Designing a minibinder against a UBP-type domain

How can a small protein cover exposed tryptophans while also satisfying the charged groups beside them? This site on a UBP-type domain-containing protein from Actinomycetes sets aromatic rings, which favor burial, near aspartate and arginine, which need water or polar partners. Every verdict on binding here, like every structure, comes from computation and not from experiment.

Target sequence: MKQCTHADALPHPDPEPRSETCPECLADGTHPVQLRICLTCGHVGCCDSSPGRHATEHHATSGHPVMRTFEPGEDWRWCFVDHVLV

Starting binder, 64 residues: QDYYRFDGVYFIPKSKKGLEALREFNRIAREQGFTEEEANENFRHYIIPMFGARFLRENFHIIR

Here is the predicted structure of the unmutated complex.
Amino acid sequence: MKQCTHADALPHPDPEPRSETCPECLADGTHPVQLRICLTCGHVGCCDSSPGRHATEHHATSGHPVMRTFEPGEDWRWCFVDHVLV
Amino acid sequence: QDYYRFDGVYFIPKSKKGLEALREFNRIAREQGFTEEEANENFRHYIIPMFGARFLRENFHIIR
């Protein structure tokens, strides 16, 4: 149960961020609380403390399983499918 | 569960947002088949990636 394989299929190196901030927040007129980057495609989306929850929405629509933090000074990756750090 | 506990530290919701996030994790834990011990171990590992560490501090009592 603690074994997650979703990181095995990710591109190497990590994709470039598609934007400097969350484009959905810009479109919505909201401010992201923290940012995440999708490790499949580079989508930059806001965290679940943000009104739009756009990183979670990106996972729901794309099926892409793994994000990492896009905050300075942090270093972790998260699998939405298995709900674990990877 | 109405709170989570890991390594002697308790995480007790102190706001509506904290309670809602805790209840969402309760649902995830049931769907994933987490034991009580697994859920306690993983609660903050859910909150920090999804919401951020500031959310945990602002919406939970963190008690040793």
């Amino acid at each position: 149960m603690k074994q997650c394989t979703h990181a095995d299929a990710l591109p190497h190196p990590d994709p470039e961020p598609r934007s400097e901030t969350c484009p959905e927040c810009l479109a919505d007129g909201t401010h992201p609380v923290q940012l995440r980057i999708c490790l499949t495609c580079g989508h930059v989306g806001c965290c679940d403390s943000s009104p739009g929850r756009h990183a979670t929405e990106h996972h729901a629509t794309s099926g892409h399983p793994v994000m990492r933090t896009f905050e300075p000074g942090e270093d972790w990756r998260w699998c939405f499918v298995d709900h674990v750090l990877v | 569960q109405d709170y989570y506990r890991f390594d002697g530290v308790y995480f007790i919701p102190k706001s509506k947002k904290g309670l809602e996030a805790l209840r969402e994790f309760n649902r995830i834990a049931r769907e994933q088949g987490f034991t009580e011990e697994e859920a306690n171990e993983n609660f903050r590992h859910y909150i920090i990636p999804m919401f951020g560490a500031r959310f945990l501090r602002e919406n939970f009592h963190i008690i040793r």

The binder's second helix supplies most of the starting contacts, meeting target Arg36, Asp48, Ser49, Trp76, Trp78, Phe80 and Leu85, while its first helix rests against target His83. Each mutant is compared with the parent, the best design so far, and all substitutions are in the binder.

Problem. Binder Ser15 lies in a loop and has no lasting contact with the target. How does S15T fare?

Solution. It ranks far lower than the parent, and no reliable complex is predicted. The contacts do not explain why.

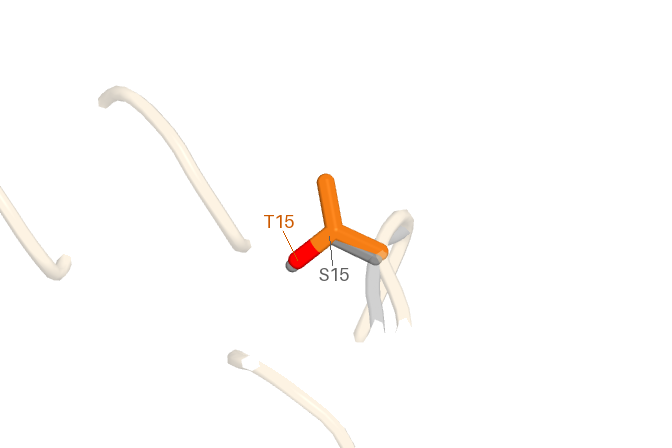
S15T is overlaid on the parent's pose, old side chain gray and new orange, with no target residue (blue in other close-ups) near enough to draw. The close-ups each come from a single predicted structure, whose polar contacts are dashed; the discussion ignores those that don't recur across predictions.

Problem. In helix 2, binder Ile48 makes a backbone hydrogen bond to target Arg36. Binder Met50 bonds backbone to backbone with target Asp48 and lies against target Asp48, Trp78 and Phe80. What do I48K and M50D do together?

Solution. The mutant scores far below the parent and cannot be placed with confidence. Each new charge may be repelled, lysine by target Arg36 and aspartate by target Asp48, but neither is tested alone.

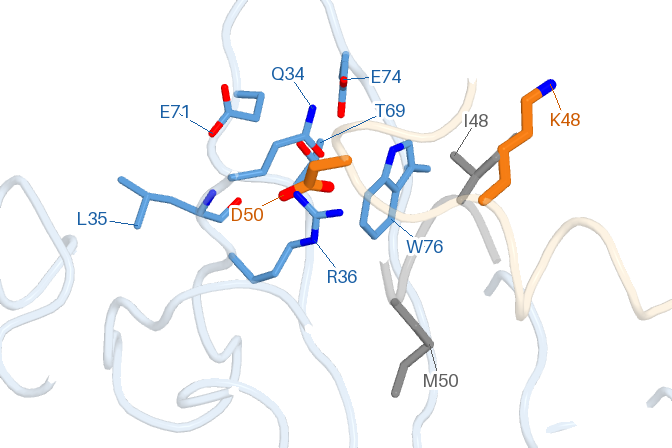
I48K and M50D are overlaid on the parent's pose, with target residues including Gln34, Arg36 and Trp76.

Problem. Binder Met50 touches target Asp48, Trp78 and Phe80. What happens when M50V shortens it?

Solution. This mutant ranks far higher and becomes the parent. Val50 keeps the backbone bond and the contacts with target Asp48 and Trp78, but no longer reaches Phe80. Binder Gln32 gains a hydrogen bond to the target Val81 backbone and contact with target Asp82, while the binder His45 backbone bonds to target Trp78. The compact side chain may let both helices settle more favorably.

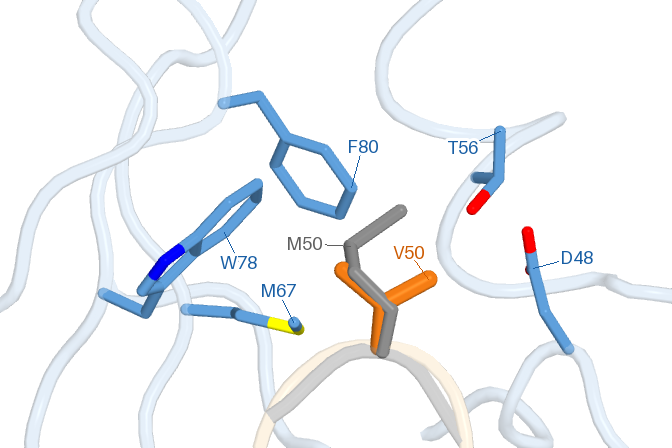
M50V is shown with target Asp48, Thr56, Met67, Trp78 and Phe80.

Problem. Binder Gln32, in helix 1, meets target Val81 and Asp82. Binder Phe51, in helix 2, rests on target Asp48 and bonds through its backbone to target Ser49. How does Q32R with F51N compare?

Solution. It scores far below the parent, with an uncertain binding position. Losing the glutamine's hydrogen bond, the aromatic ring or both could be responsible.

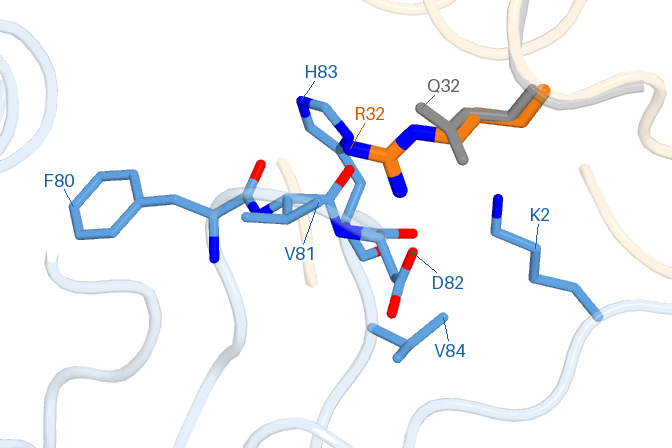
Q32R is overlaid on the parent's pose near target Val81, Asp82 and His83.

Problem. What does F51S alone do, replacing the ring beside target Asp48 with a small polar group?

Solution. The mutant ranks far lower, and no dependable arrangement emerges. Serine could still offer a backbone bond to target Ser49, so the missing ring is the likelier cause.

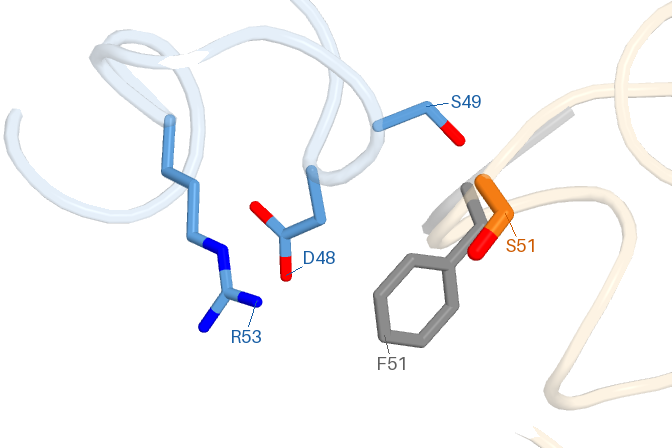
F51S is shown with target Asp48, Ser49 and Arg53.

Problem. Binder Gly52, in the loop after helix 2, only grazes target Gln34 and Arg36. What follows from G52W?

Solution. It scores far below the parent and has no convincing fit. Tryptophan may be too bulky here, or the turn may need glycine's backbone freedom.

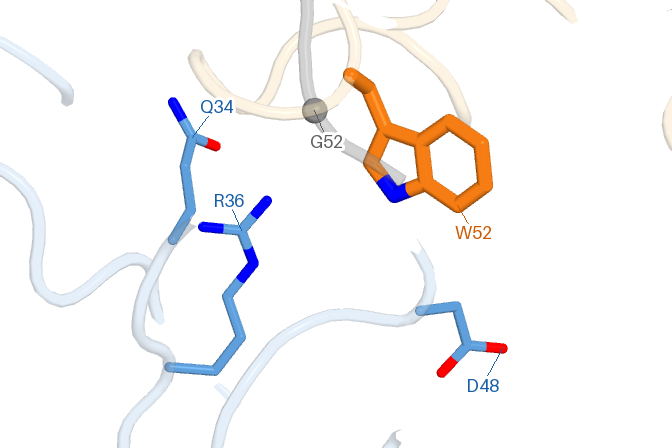
G52W is overlaid on the parent's pose beside target Gln34, Arg36 and Asp48.

Problem. F51V exchanges the ring against target Asp48 for a branched hydrocarbon. Where does it rank?

Solution. It ranks far lower, without a reliable placement. Hydrophobic character alone seems insufficient, which points to the ring's size or flat shape.

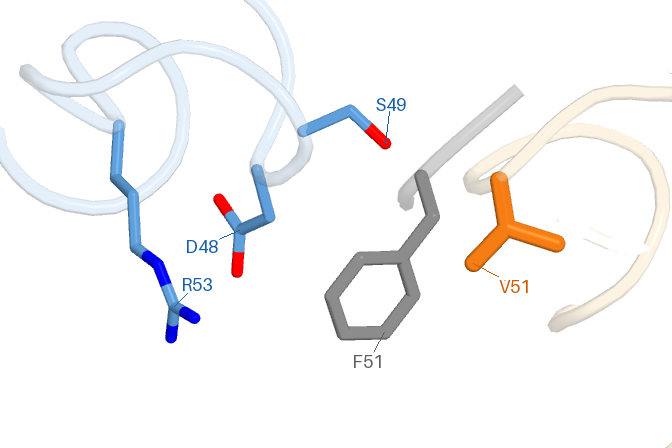
F51V is overlaid on the parent's pose beside target Asp48, Ser49 and Arg53.

Problem. Binder His45, in helix 2, touches target Leu85 and makes a backbone bond to target Trp78. What is the effect of H45Q?

Solution. The mutant scores below the parent. Gln45 still touches target Leu85, but the backbone bond disappears, as do binder Gln32's contacts with target Val81 and Asp82. Histidine may help position the wider interface.

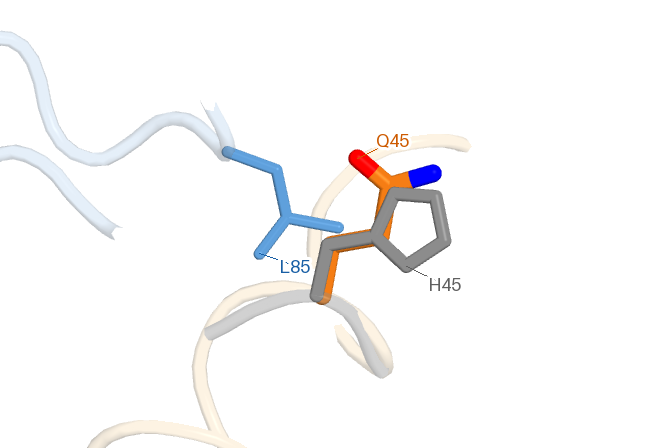
H45Q is shown with target Leu85.

Problem. Binder Val50 meets target Asp48 and Trp78, and binder Phe51 meets target Asp48 and Ser49. How do V50R and F51Y fare together?

Solution. The pair ranks higher, and both pass into the new parent. The two positions keep their contacts, and Arg50 adds a salt bridge to target Asp48. Binder Gln32 shifts its packing from target Asp82 to His83. Arginine plausibly suits this spot because its hydrocarbon stem can lie on tryptophan while its tip pairs with aspartate, though the gain cannot be assigned to either substitution.

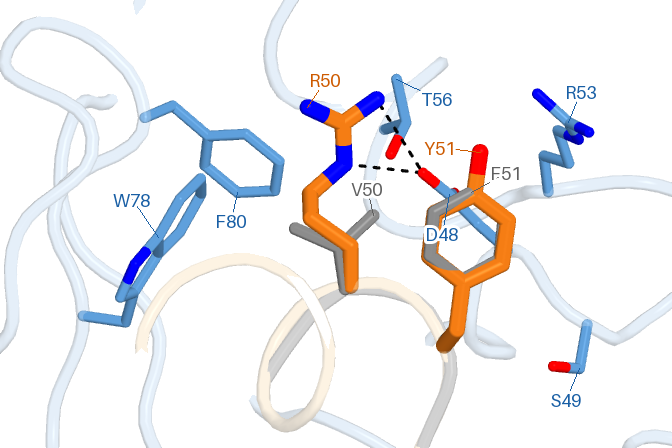
V50R and F51Y are shown with target Asp48, Ser49, Arg53, Thr56, Trp78 and Phe80.

Problem. Binder Pro49, in helix 2, nestles against target Trp76 and Trp78, with a backbone bond to target Arg36. What does P49M do?

Solution. It scores far below the parent, leaving the complex poorly defined. The longer side chain may not fit against the tryptophans.

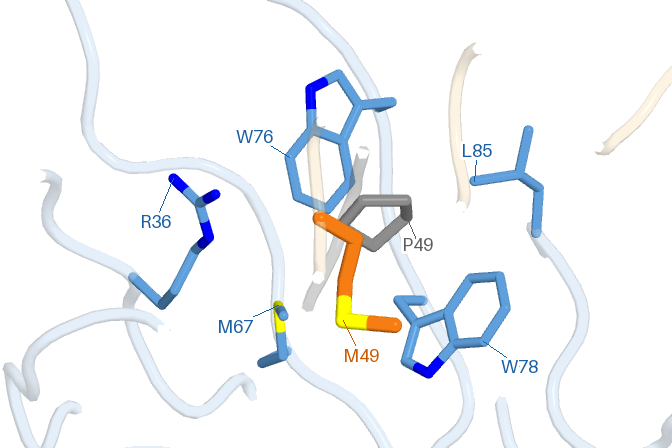
P49M is shown with target Arg36, Met67, Trp76, Trp78 and Leu85.

Problem. Binder Glu38, in helix 2, leans on target Met1. How does E38G compare?

Solution. This mutant ranks lower. Gly38 makes no persistent target contact, and glycine may also loosen the helix.

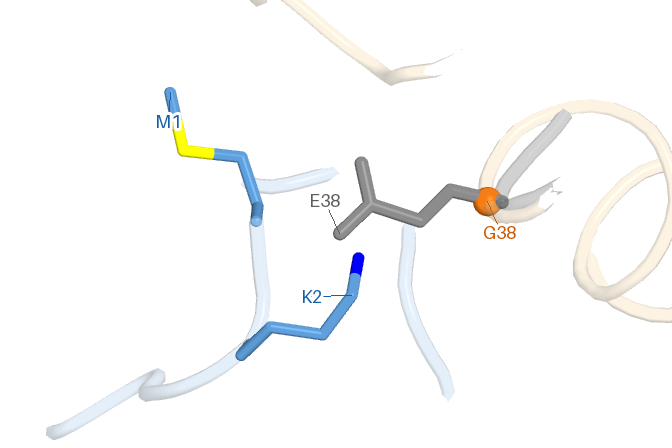
E38G is shown with target Met1 and Lys2.

Problem. Binder Gly52 still brushes target Gln34 and Arg36. What does G52W do in the parent carrying Arg50 and Tyr51?

Solution. Again it scores far below the parent, with no trustworthy placement. The changed neighbors apparently do not help this loop accept tryptophan.

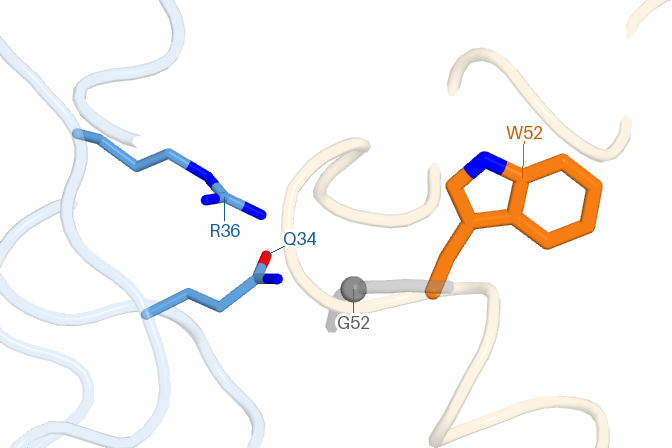
G52W is overlaid on the parent's pose beside target Gln34 and Arg36.

Problem. Binder Gln32 lies against target His83, and binder Asn42, in helix 2, just reaches target Val84. What comes of Q32L with N42Y?

Solution. The mutant ranks far lower, and its position on the target is unresolved. Leucine cannot hydrogen bond through its side chain and tyrosine may crowd the interface, but their effects cannot be separated.

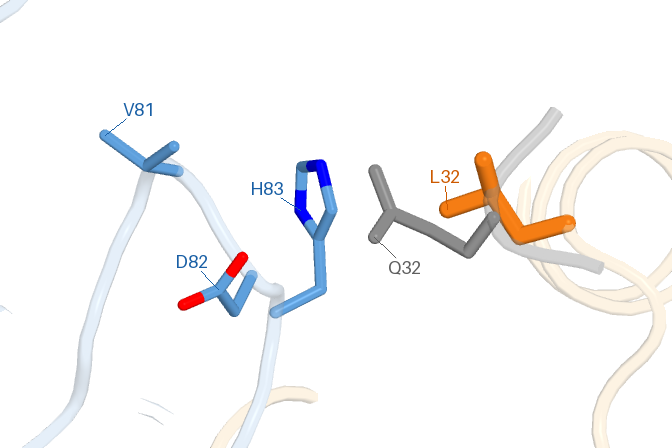
Q32L is overlaid on the parent's pose beside target Val81, Asp82 and His83.

Problem. P49I puts a branched side chain where proline meets target Trp76 and Trp78. How does it score?

Solution. It scores far below the parent. Ile49 keeps proline's contacts and adds target Leu85, while binder Arg50 reaches target Phe80. However, binder His45 loses target Trp78 and Leu85, and binder Glu24 pairs with target Arg53 while approaching the like charge of target Asp48. The extra bulk probably shifts the binder unfavorably despite the added contacts.

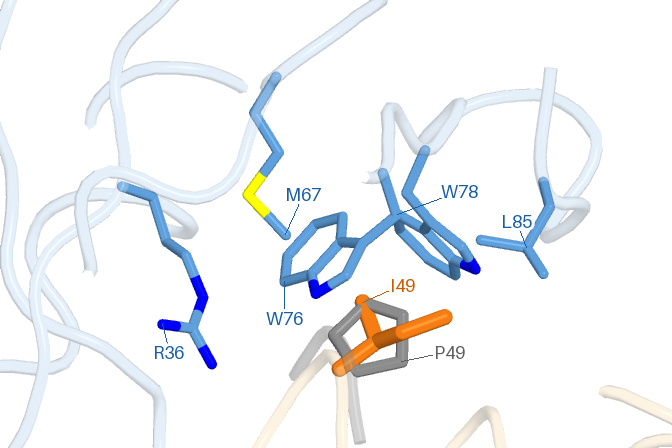
P49I is shown with target Arg36, Met67, Trp76, Trp78 and Leu85.

Problem. In the current parent, binder His45 still bonds to target Trp78 and touches target Leu85. What does H45Q do here?

Solution. It ranks far lower. Gln45 preserves both interactions, so the contacts leave this drop unexplained.

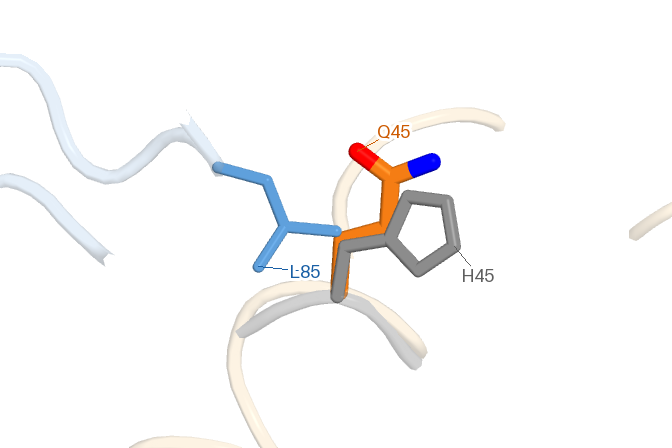
H45Q is shown beside target Leu85.

Problem. Binder Pro49 contacts target Trp76, Trp78 and Arg36. What happens when P49R brings in a positive charge?

Solution. The mutant scores far below the parent and finds no well-defined fit. Crowding is a likely cause, perhaps with repulsion from target Arg36.

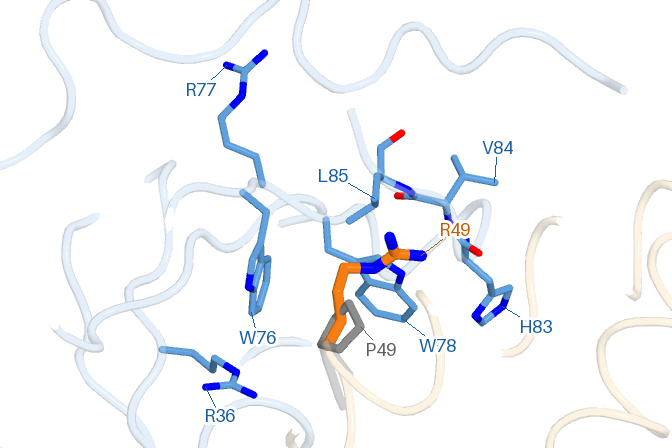
P49R is overlaid on the parent's pose, with target residues including Arg36, Trp76 and Trp78.

Problem. P49A leaves a methyl group where proline meets target Trp76 and Trp78. Where does it rank?

Solution. It ranks higher and becomes the parent. Ala49 retains both tryptophan contacts and the backbone bond to target Arg36. Binder Arg50 gains contact with target Phe80, although binder His45 loses its bond to target Trp78. Alanine probably fits the limited space while suiting a helix better than proline.

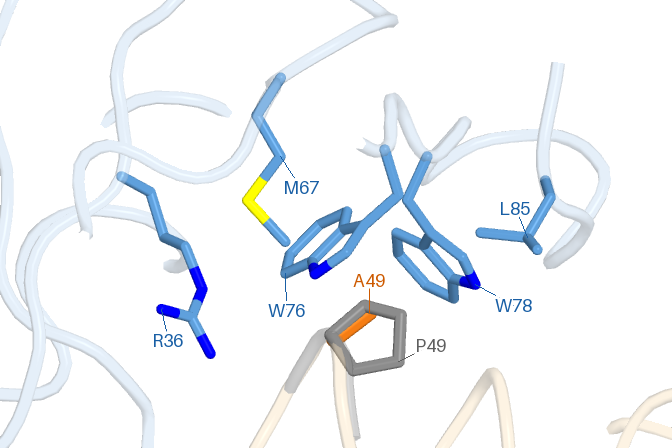
P49A is shown with target Arg36, Met67, Trp76, Trp78 and Leu85.

Problem. Binder Phe55, in helix 3, skims target Ser49. What does F55Y change?

Solution. The mutant scores about level with the parent, which is retained. Tyr55 has the same glancing contact, and binder Glu38 loses a hydrogen bond to the target Met1 backbone. The added hydroxyl seems to contribute little at this edge.

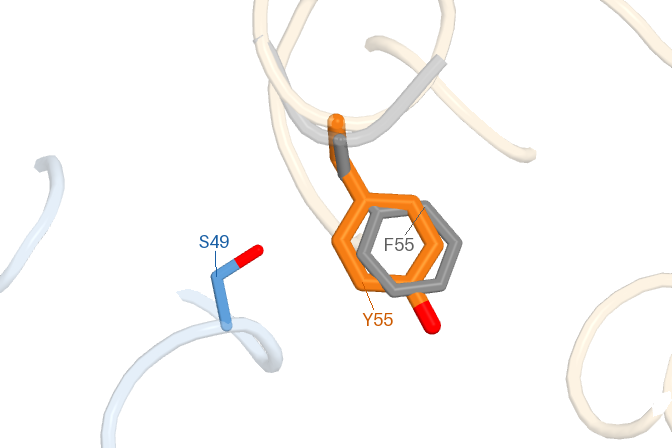
F55Y is shown with target Ser49.

The best design overall carries P49A, M50R (by way of valine) and F51Y. It ranks far higher than the start, and its interface is confidently predicted.

Final sequence: QDYYRFDGVYFIPKSKKGLEALREFNRIAREQGFTEEEANENFRHYIIARYGARFLRENFHIIR

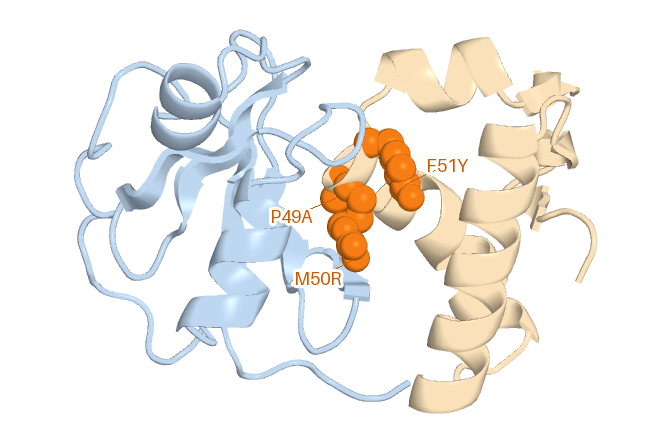
The whole final complex shows the target in pale blue and the binder in pale orange, with side chains that differ from the start as orange spheres.

The predictions favor an interface centered on binder positions 48 to 51, whose backbone bonds to target Arg36, Asp48 and Ser49. Position 49 does best with a small side chain, alanine, against target Trp76 and Trp78. Position 50 accepts valine, but the best design has arginine, which covers target Trp78 and Phe80, pairs with target Asp48 and hydrogen bonds to target Thr56. Position 51 favors an aromatic ring over target Asp48.

Around this core, the favored binder keeps Tyr46 on target Trp78, His45 on target Leu85, Glu38 on target Met1, and Ile28 and Gln32 on target His83. The predictions disfavor bulky residues at binder position 49, small nonaromatic ones at 51, tryptophan at 52, glutamine at 45, glycine at 38 and, for unclear reasons, threonine at 15. More tentatively, they argue against placing like charges beside target Arg36 and Asp48.